# Antibody substitutions at the surface of a receiver domain

Our target was a cyclic-phosphate processing Receiver domain-containing protein: MQVYLDDERATPEGWVRVYWPDEAIALLQTGEVTRISLDHDLGDDARGTGYDVIVWIEEAVIARGFRPPQIAVHSANPAARLRMQAGIEAIARAWADRANRAG

Our starting binder was this antibody Fv: VH: QVQLVQSGAEVKKPGASVKVSCKASGYTFTDSFIHWVRQAPGQGLEWIGYIMVQASLTYYNQKFKNRVTMTRDTSTSTAYMELSRLRSEDTAVYYCARKPRGKQKPGESRTIWGQGTTLTVSS VL: DIQMTQSPSSLSASVGDRVTITCKASQSVSGRVNNYLNWYQQKPGKAPKLLIYAASSLESGVPSRFSGSGSGTDFTLTISPVQAEDFATYYCQQSLVYPVTFGAGTKLELK

Backbone model:
């Protein structure tokens, strides 16, 4: 499935929409998410941002061998995009390292 | 007022099935996840799984994966959990719980629980 | 599966006391920015009620005498001062790693 995390923008056709990081994480835990596109600013920072999803994925890859989806960022916040892109690259490196170790 | 009202108590024999209902009111039913949790007599809470109502997407605790089915009927705002091949160990109170999916609105609360449905499985 | 160990299993207190309940996870339930740890209150014959989410955030309508703290594997629920309506069983719960798991509960009884 393809998951779209955003509080405002229209959902792309064929994508499943979620509003909060915990909802995105609930779907990721199924192992059936193949692509996820993340906004950063969701309208209430106390409830979290799209960066929280990247942090969860990174921890899941490193600690538990979770297979990451394709991850895209569609945030209009330039600083957030840079931080999130760096996290995506860290996830890709962690996954590659794990795959090499498995053999 | 947000409410989850569950179906009444059930008495079943081993090997039978049970289908518990959870009727929602006071909010947009499709904007939520419905979780199912059970509690055996005198014991703690055990998570069974969830359904994401809008897309009918389910995830089951692996312990129940081959015996549980979660469904919903959006026309009646009702979620269902069916547990098959019942054993005495399935004797418990079964709860549905609503977890908000969409943007929180003024006065919309966090997690809301149904009143529970008692299932007794005995020979 | 992440095991959640609560202590004590039961305790007695008087109205006005300060009570501390602990919850230990078998592995971290914290991310870099969040704690995936909730606290519930349950009275006999009733459904659980959410008190604290994200380890320390108070659910809407929950009195400020309830507070949560901790990170990683070690978490604490504090009730101060204890009121007559607080005698109940308390459960911690993690949602970082599925399956969602709960502690065995701590029963708070009137001394």
């Amino acid at each position: 499935m393809q998951v779209y995390l955003d509080d405002e923008r229209a959902t792309p056709e064929g994508w499943v929409r979620v509003y909060w990081p915990d909802e995105a994480i609930a779907l990721l835990q199924t192992g059936e998410v193949t692509r996820i596109s993340l906004d950063h600013d969701l309208g209430d920072d106390a409830r979290g941002t799209g960066y929280d999803v990247i942090v969860w994925i990174e921890e899941a890859v490193i600690a538990r061998g979770f297979r990451p989806p394709q991850i895209a960022v569609h945030s209009a916040n330039p600083a957030a995009r840079l931080r999130m892109q760096a996290g995506i690259e860290a996830i890709a490196r962690a996954w590659a390292d794990r795959a090499n170790r498995a053999g | 007022q947000v409410q989850l009202v569950q179906s009444g108590a059930e008495v079943k024999k081993p090997g039978a099935s049970v289908k518990v209902s959870c009727k929602a009111s006071g909010y947009t039913f499709t904007d939520s996840f419905i979780h199912w949790v059970r509690q055996a007599p005198g014991q703690g809470l055990e998570w069974i799984g969830y359904i994401m109502v809008q897309a009918s997407l389910t995830y089951y605790n692996q312990k129940f994966k081959n015996r549980v089915t979660m469904t919903r009927d959006t026309s009646t705002s009702t979620a269902y959990m069916e547990l098959s091949r019942l054993r005495s160990e399935d004797t418990a109170v079964y709860y549905c719980a609503r977890k908000p999916r969409g943007k929180q609105k003024p006065g919309e609360s966090r997690t809301i629980w149904g009143q529970g449905t008692t299932l007794t499985v005995s020979s | 599966d992440i095991q959640m160990t609560q202590s004590p299993s039961s305790l007695s207190a008087s109205v006005g006391d300060r009570v501390t309940i602990t919850c230990k996870a078998s592995q971290s339930v914290s991310g870099r920015v969040n704690n995936y740890l909730n606290w519930y209150q349950q009275k006999p014959g009733k459904a659980p009620k959410l008190l604290i989410y994200a380890a320390s955030s108070l659910e809407s309508g929950v009195p400020s005498r309830f507070s949560g703290s901790g990170s990683g594997t070690d978490f604490t629920l504090t009730i101060s001062p204890v009121q007559a309506e607080d005698f109940a069983t308390y459960y911690c719960q993690q949602s970082l790693v599925y399956p969602v798991t709960f502690g065995a509960g701590t029963k708070l009884e009137l001394k």

Let's begin with the site. The heavy chain covered the target's helical residues E23, A26 and L27 and nearby V16, while the light chain reached from Q29 to D52, V55 and W56. Antibody residues carry H: or L: for heavy or light, target residues have no prefix, and numbering is sequential along each chain.

Every structure here was computed, and every verdict on binding was a prediction from those models, never a measurement. Each round began from the best design so far, the parent sequence.

## Round 1: L:V33K/L:Y36I

L:V33 rested against D52, and L:Y36 against I25. Substituting lysine and isoleucine left predicted affinity about level, so the parent sequence stayed. Both new side chains only grazed those partners, which suggests that neither original contact was decisive.

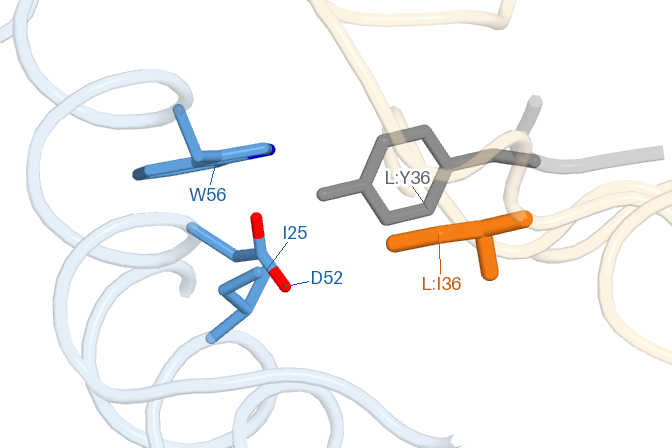
L:Y36I is shown with the old side chain gray, the new one orange, and target I25, D52 and W56 blue. The close-ups each come from a single predicted structure, whose polar contacts are dashed; the text follows the consensus of the predictions, so the two can differ.

## Round 2: H:Y59Q/L:N34E

H:Y59 lay across Q29 and T30, while L:N34 hydrogen-bonded to D52. Benchmarked against the parent sequence, the variant ranked far lower for predicted binding. It had no reliable pose, so we can only infer causes: an acid beside acidic D52, the missing aromatic ring, or both.

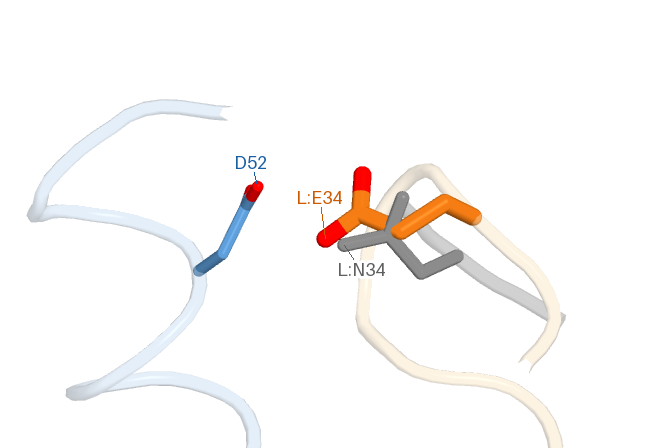
L:N34E is overlaid on the parent's pose beside target D52.

## Round 3: L:R32T/L:Y98R

L:R32 touched V55 and formed a salt bridge with E58. L:Y98 contacted A26 and Q29, its backbone hydrogen-bonding to the latter. Modelled engagement waned sharply. The complex was too uncertain to interpret, though arginine's charge may have suited the neutral patch around A26 poorly.

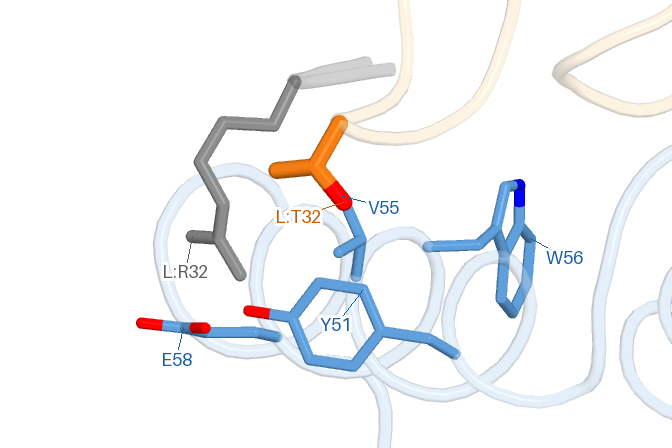
L:R32T is overlaid on the parent's pose near target Y51, V55, W56 and E58.

## Round 4: H:Y50V/H:K103Y

H:Y50 sat against A26 and hydrogen-bonded to its backbone, and H:K103 leaned on D7. The pair brought a large loss in predicted affinity, with no dependable pose. Valine may have been too short to reach A26, but we cannot separate that from replacing a lysine beside an acid.

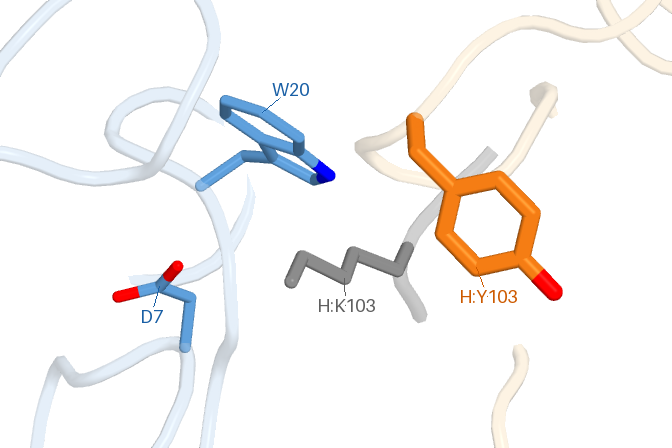
H:K103Y is overlaid on the parent's pose near target D7 and W20.

## Round 5: H:R101I/L:Y98L

H:R101 hydrogen-bonded to the backbone of R17 and met E23 through packing and its own backbone. L:Y98 lay on A26 and Q29. Against the parent sequence, this variant ranked far higher for predicted binding and took its place.

H:I101 still touched E23, L:L98 kept its hold on Q29, and H:Y50 gained contact with T30. Compact hydrophobic side chains may have fitted more easily, but the contacts hardly explain so large a gain.

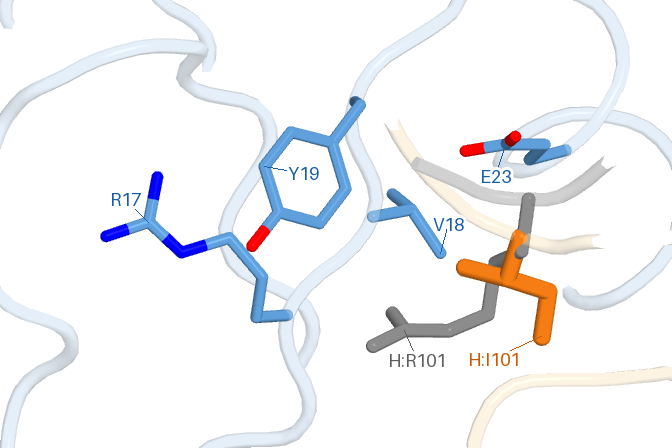
H:R101I appears with target R17, V18, Y19 and E23.

## Round 6: H:I101R/L:R32L

In the new parent sequence, H:I101 touched E23. L:R32 now lay along Y51, D52 and V55, with a salt bridge to D52 and a hydrogen bond to T49. Predicted engagement fell steeply, and no trustworthy pose emerged. That fits a preference for isoleucine at H:101, although the second substitution clouded the comparison.

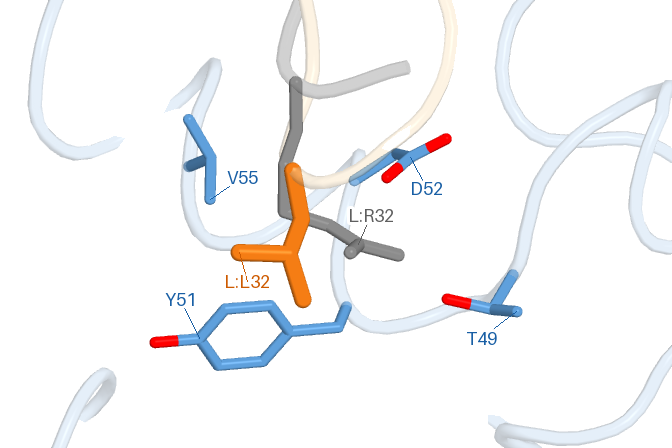
L:R32L appears with target T49, Y51, D52 and V55.

## Round 7: H:L57N/H:Q104F

H:L57 contacted M1, T30 and E32, while H:Q104 just brushed R47. The result was a loss in predicted affinity. H:N57 gained a hydrogen bond to E32 and H:F104 settled against R47, but heavy-chain contacts with V16, Q29 and T30 were lost. The new interactions apparently did not repay the lost packing.

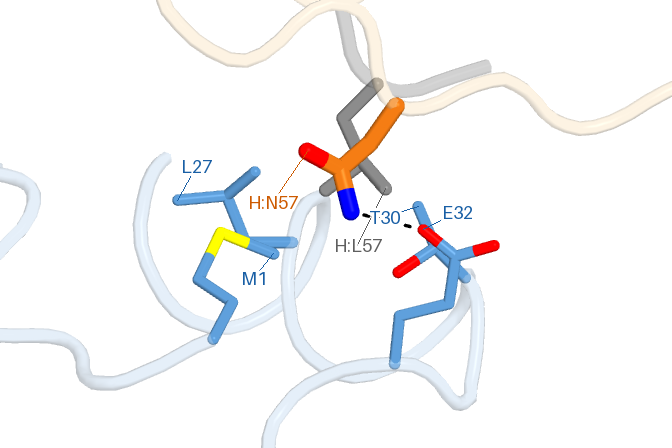
H:L57N appears with target M1, L27, T30 and E32.

## Round 8: H:M52L/L:S95Q

H:M52 spanned V16 and L27, and L:S95 scarcely reached Q29. Compared with the parent sequence, the variant ranked far lower for predicted binding. H:L52 kept only L27, and L:Q95 found no stable partner. Methionine's longer, unbranched chain may have bridged this hydrophobic patch better.

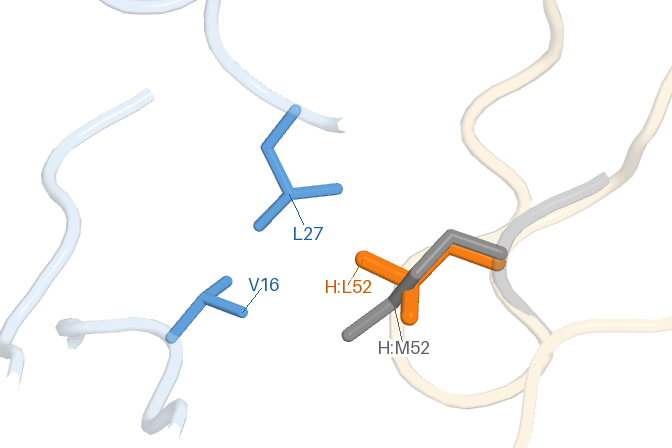
H:M52L appears with target V16 and L27.

## Round 9: H:Q104K/H:P106R

H:Q104 skimmed R47, and H:P106 had no consistent target contact. Modelled engagement persisted essentially unchanged, and the parent sequence stayed. Neither new side chain held on to the target, which probably explains why the added charge mattered so little.

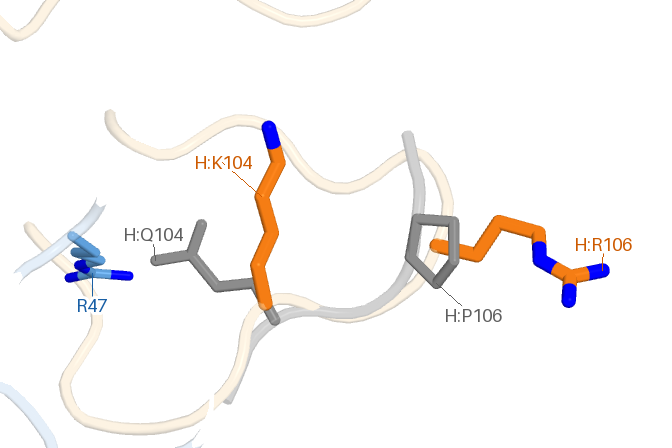
H:Q104K/H:P106R appears with target R47.

## Round 10: H:L57V/L:G31L

H:L57 touched M1, T30 and E32, whereas L:G31 had no regular partner. These substitutions gave a gain in predicted affinity, and both were carried forward.

H:V57 met M1 and L27, nearby H:A55 picked up V16, and L:L31 now lay against D52, V55 and W56. Covering that partly hydrophobic helix face plausibly outweighed the light chain's lost hydrogen bonds to T49 and R47, though valine may also have contributed.

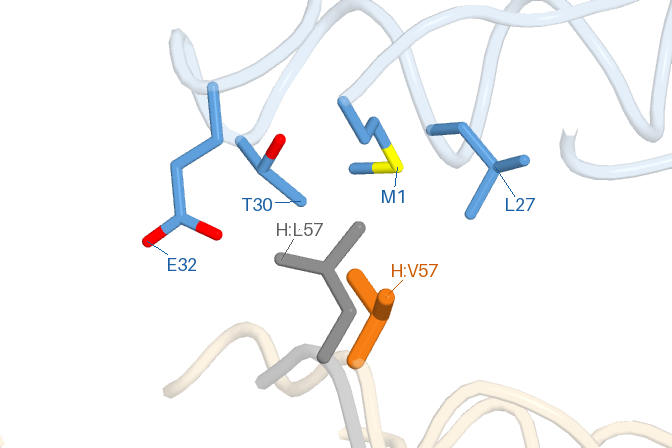
H:L57V appears with target M1, L27, T30 and E32.

## Round 11: H:F33L/L:R32K

H:F33 covered E23, A26 and L27, and L:R32 touched Y51 and V55 while pairing with D52. Against the parent sequence, the variant ranked far lower for predicted binding. It could not be placed reliably. Both substitutions look conservative, but leucine may have been a poor replacement for a broad, flat ring.

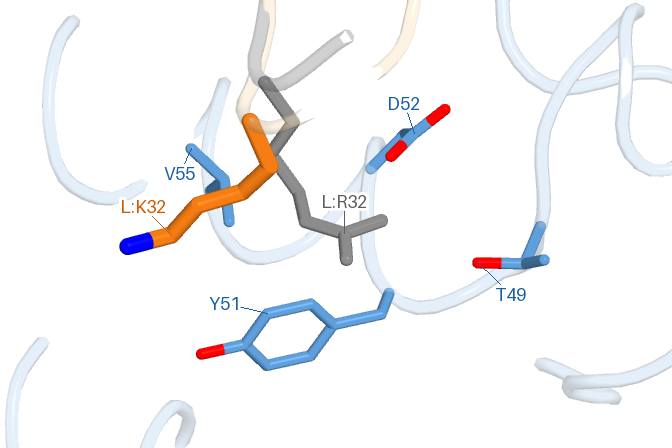
L:R32K appears with target T49, Y51, D52 and V55.

## Round 12: H:F33R/L:N34Q

H:F33 occupied that same patch, and L:N34 by now hydrogen-bonded to the backbone of A46. Predicted engagement waned. H:R33 traded the ring's packing for a salt bridge with D22, while L:Q34 kept the A46 bond and added contact with R47. Neighbouring contacts with V16 also disappeared, so reduced hydrophobic coverage seems a likely cause.

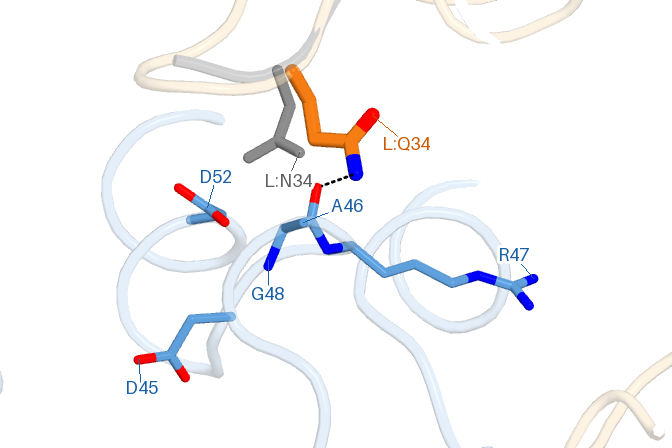
L:N34Q appears with target D45, A46, R47, G48 and D52.

## Round 13: H:Q54W/H:G102T

H:Q54 lightly touched R17, and the backbone of H:G102 hydrogen-bonded to W20 and E23. The variant showed a large loss in predicted affinity. H:W54 found W15 and V16, but H:T102 lost those backbone bonds, and H:I101 left E23. Glycine may have allowed a close approach that branched threonine obstructed.

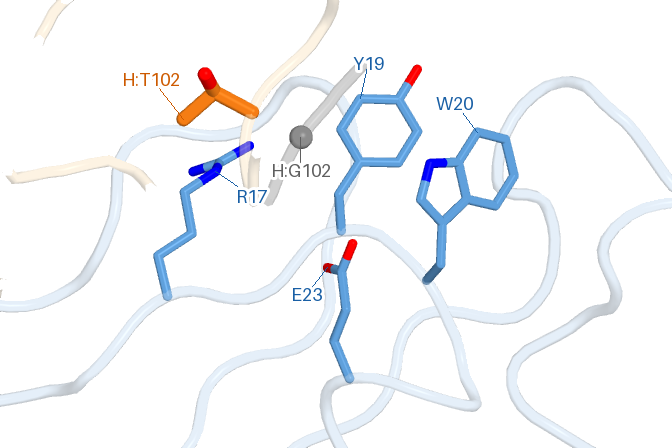
H:G102T appears with target R17, Y19, W20 and E23.

## Round 14: H:A55V/L:R32V

H:A55 rested on V16, and L:R32 on Y51, V55 and its salt-bridge partner D52. The variant ranked about equally with the parent sequence for predicted binding and was not kept.

H:V55 only brushed M1 and V16, while L:V32 touched D52 and V55 without any salt bridge. That bridge therefore looked dispensable, hinting that the accompanying substitutions mattered in rounds 3, 6 and 11.

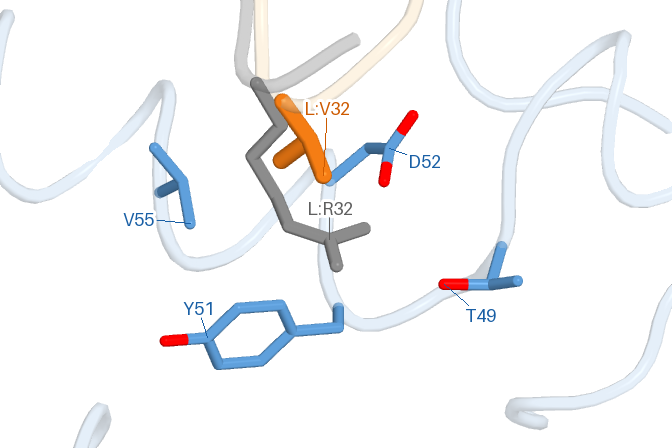
L:R32V appears with target T49, Y51, D52 and V55.

## Round 15: H:Y50F/L:N34V

Both old residues hydrogen-bonded to the target's backbone, H:Y50 at A26 and L:N34 at A46. Modelled engagement intensified, and this variant became the parent sequence.

H:F50 lay on A26 and T30, and L:V34 against R47. Polar groups must shed water to bond at an interface, so nonpolar packing may have been the better bargain at either position or both.

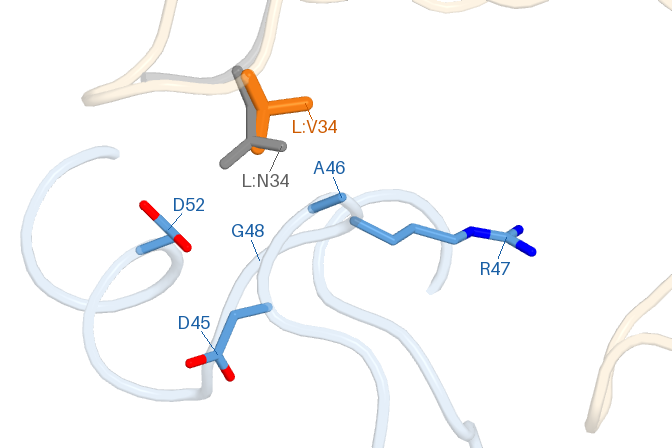
L:N34V appears with target D45, A46, R47, G48 and D52.

## Round 16: L:L31Y/L:V34L

L:L31 covered D52, V55 and W56, and L:V34 touched R47. Enlarging both brought a loss in predicted affinity, so the parent sequence stood. L:Y31 retained only V55, and L:L34 shifted from R47 to D52. One or both probably fitted less well, and a new salt bridge between H:K103 and D7 did not compensate.

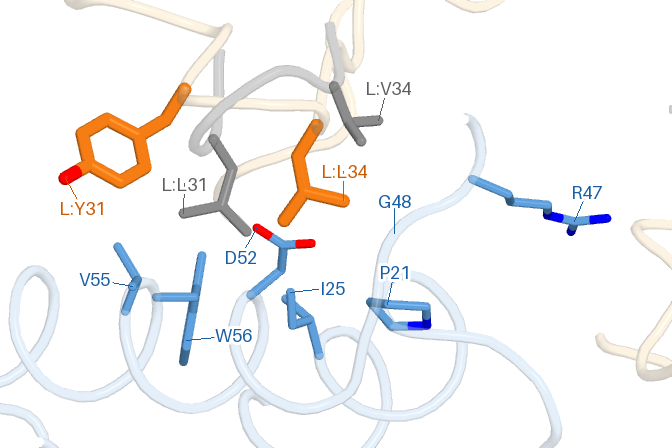
L:L31Y/L:V34L appears with target residues including R47, D52, V55 and W56.

## H:Y50F/H:L57V/H:R101I/L:G31L/L:N34V/L:Y98L together

The best design combined rounds 5, 10 and 15. It had a confidently modelled interface and ranked far above the start for predicted binding.

Here is its sequence: VH: QVQLVQSGAEVKKPGASVKVSCKASGYTFTDSFIHWVRQAPGQGLEWIGFIMVQASVTYYNQKFKNRVTMTRDTSTSTAYMELSRLRSEDTAVYYCARKPIGKQKPGESRTIWGQGTTLTVSS VL: DIQMTQSPSSLSASVGDRVTITCKASQSVSLRVVNYLNWYQQKPGKAPKLLIYAASSLESGVPSRFSGSGSGTDFTLTISPVQAEDFATYYCQQSLVLPVTFGAGTKLELK

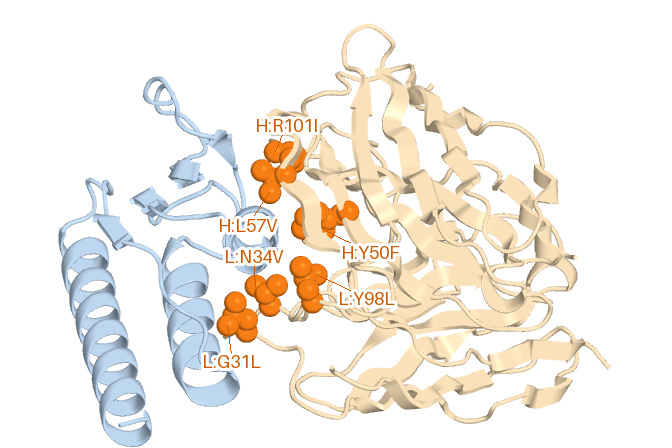
The whole final complex shows the target in pale blue, the binder in pale orange, and side chains that differ from the start as orange spheres.

So what does this target want? Substitutions came in pairs, so each positional preference is an inference. The predictions favor aromatic rings at H:33, H:50 and H:59 over the helix from E23 to T30, methionine at H:52 across V16 and L27, and compact hydrophobic residues at H:57, H:101 and L:98. They also favor leucine at L:31 against V55 and W56, and valine at L:34 beside R47.

The polar anchors they favor come largely from the antibody's backbone: glycine at H:102 bonding to W20 and E23, and L:96 and L:98 bonding to Q29. They argue against enlarging that glycine, removing the rings, making H:57 polar, placing an acid near D52, or adding bulk at L:31 and L:34 together. In these models, a new hydrogen bond or salt bridge was generally a poor trade for well-fitted packing.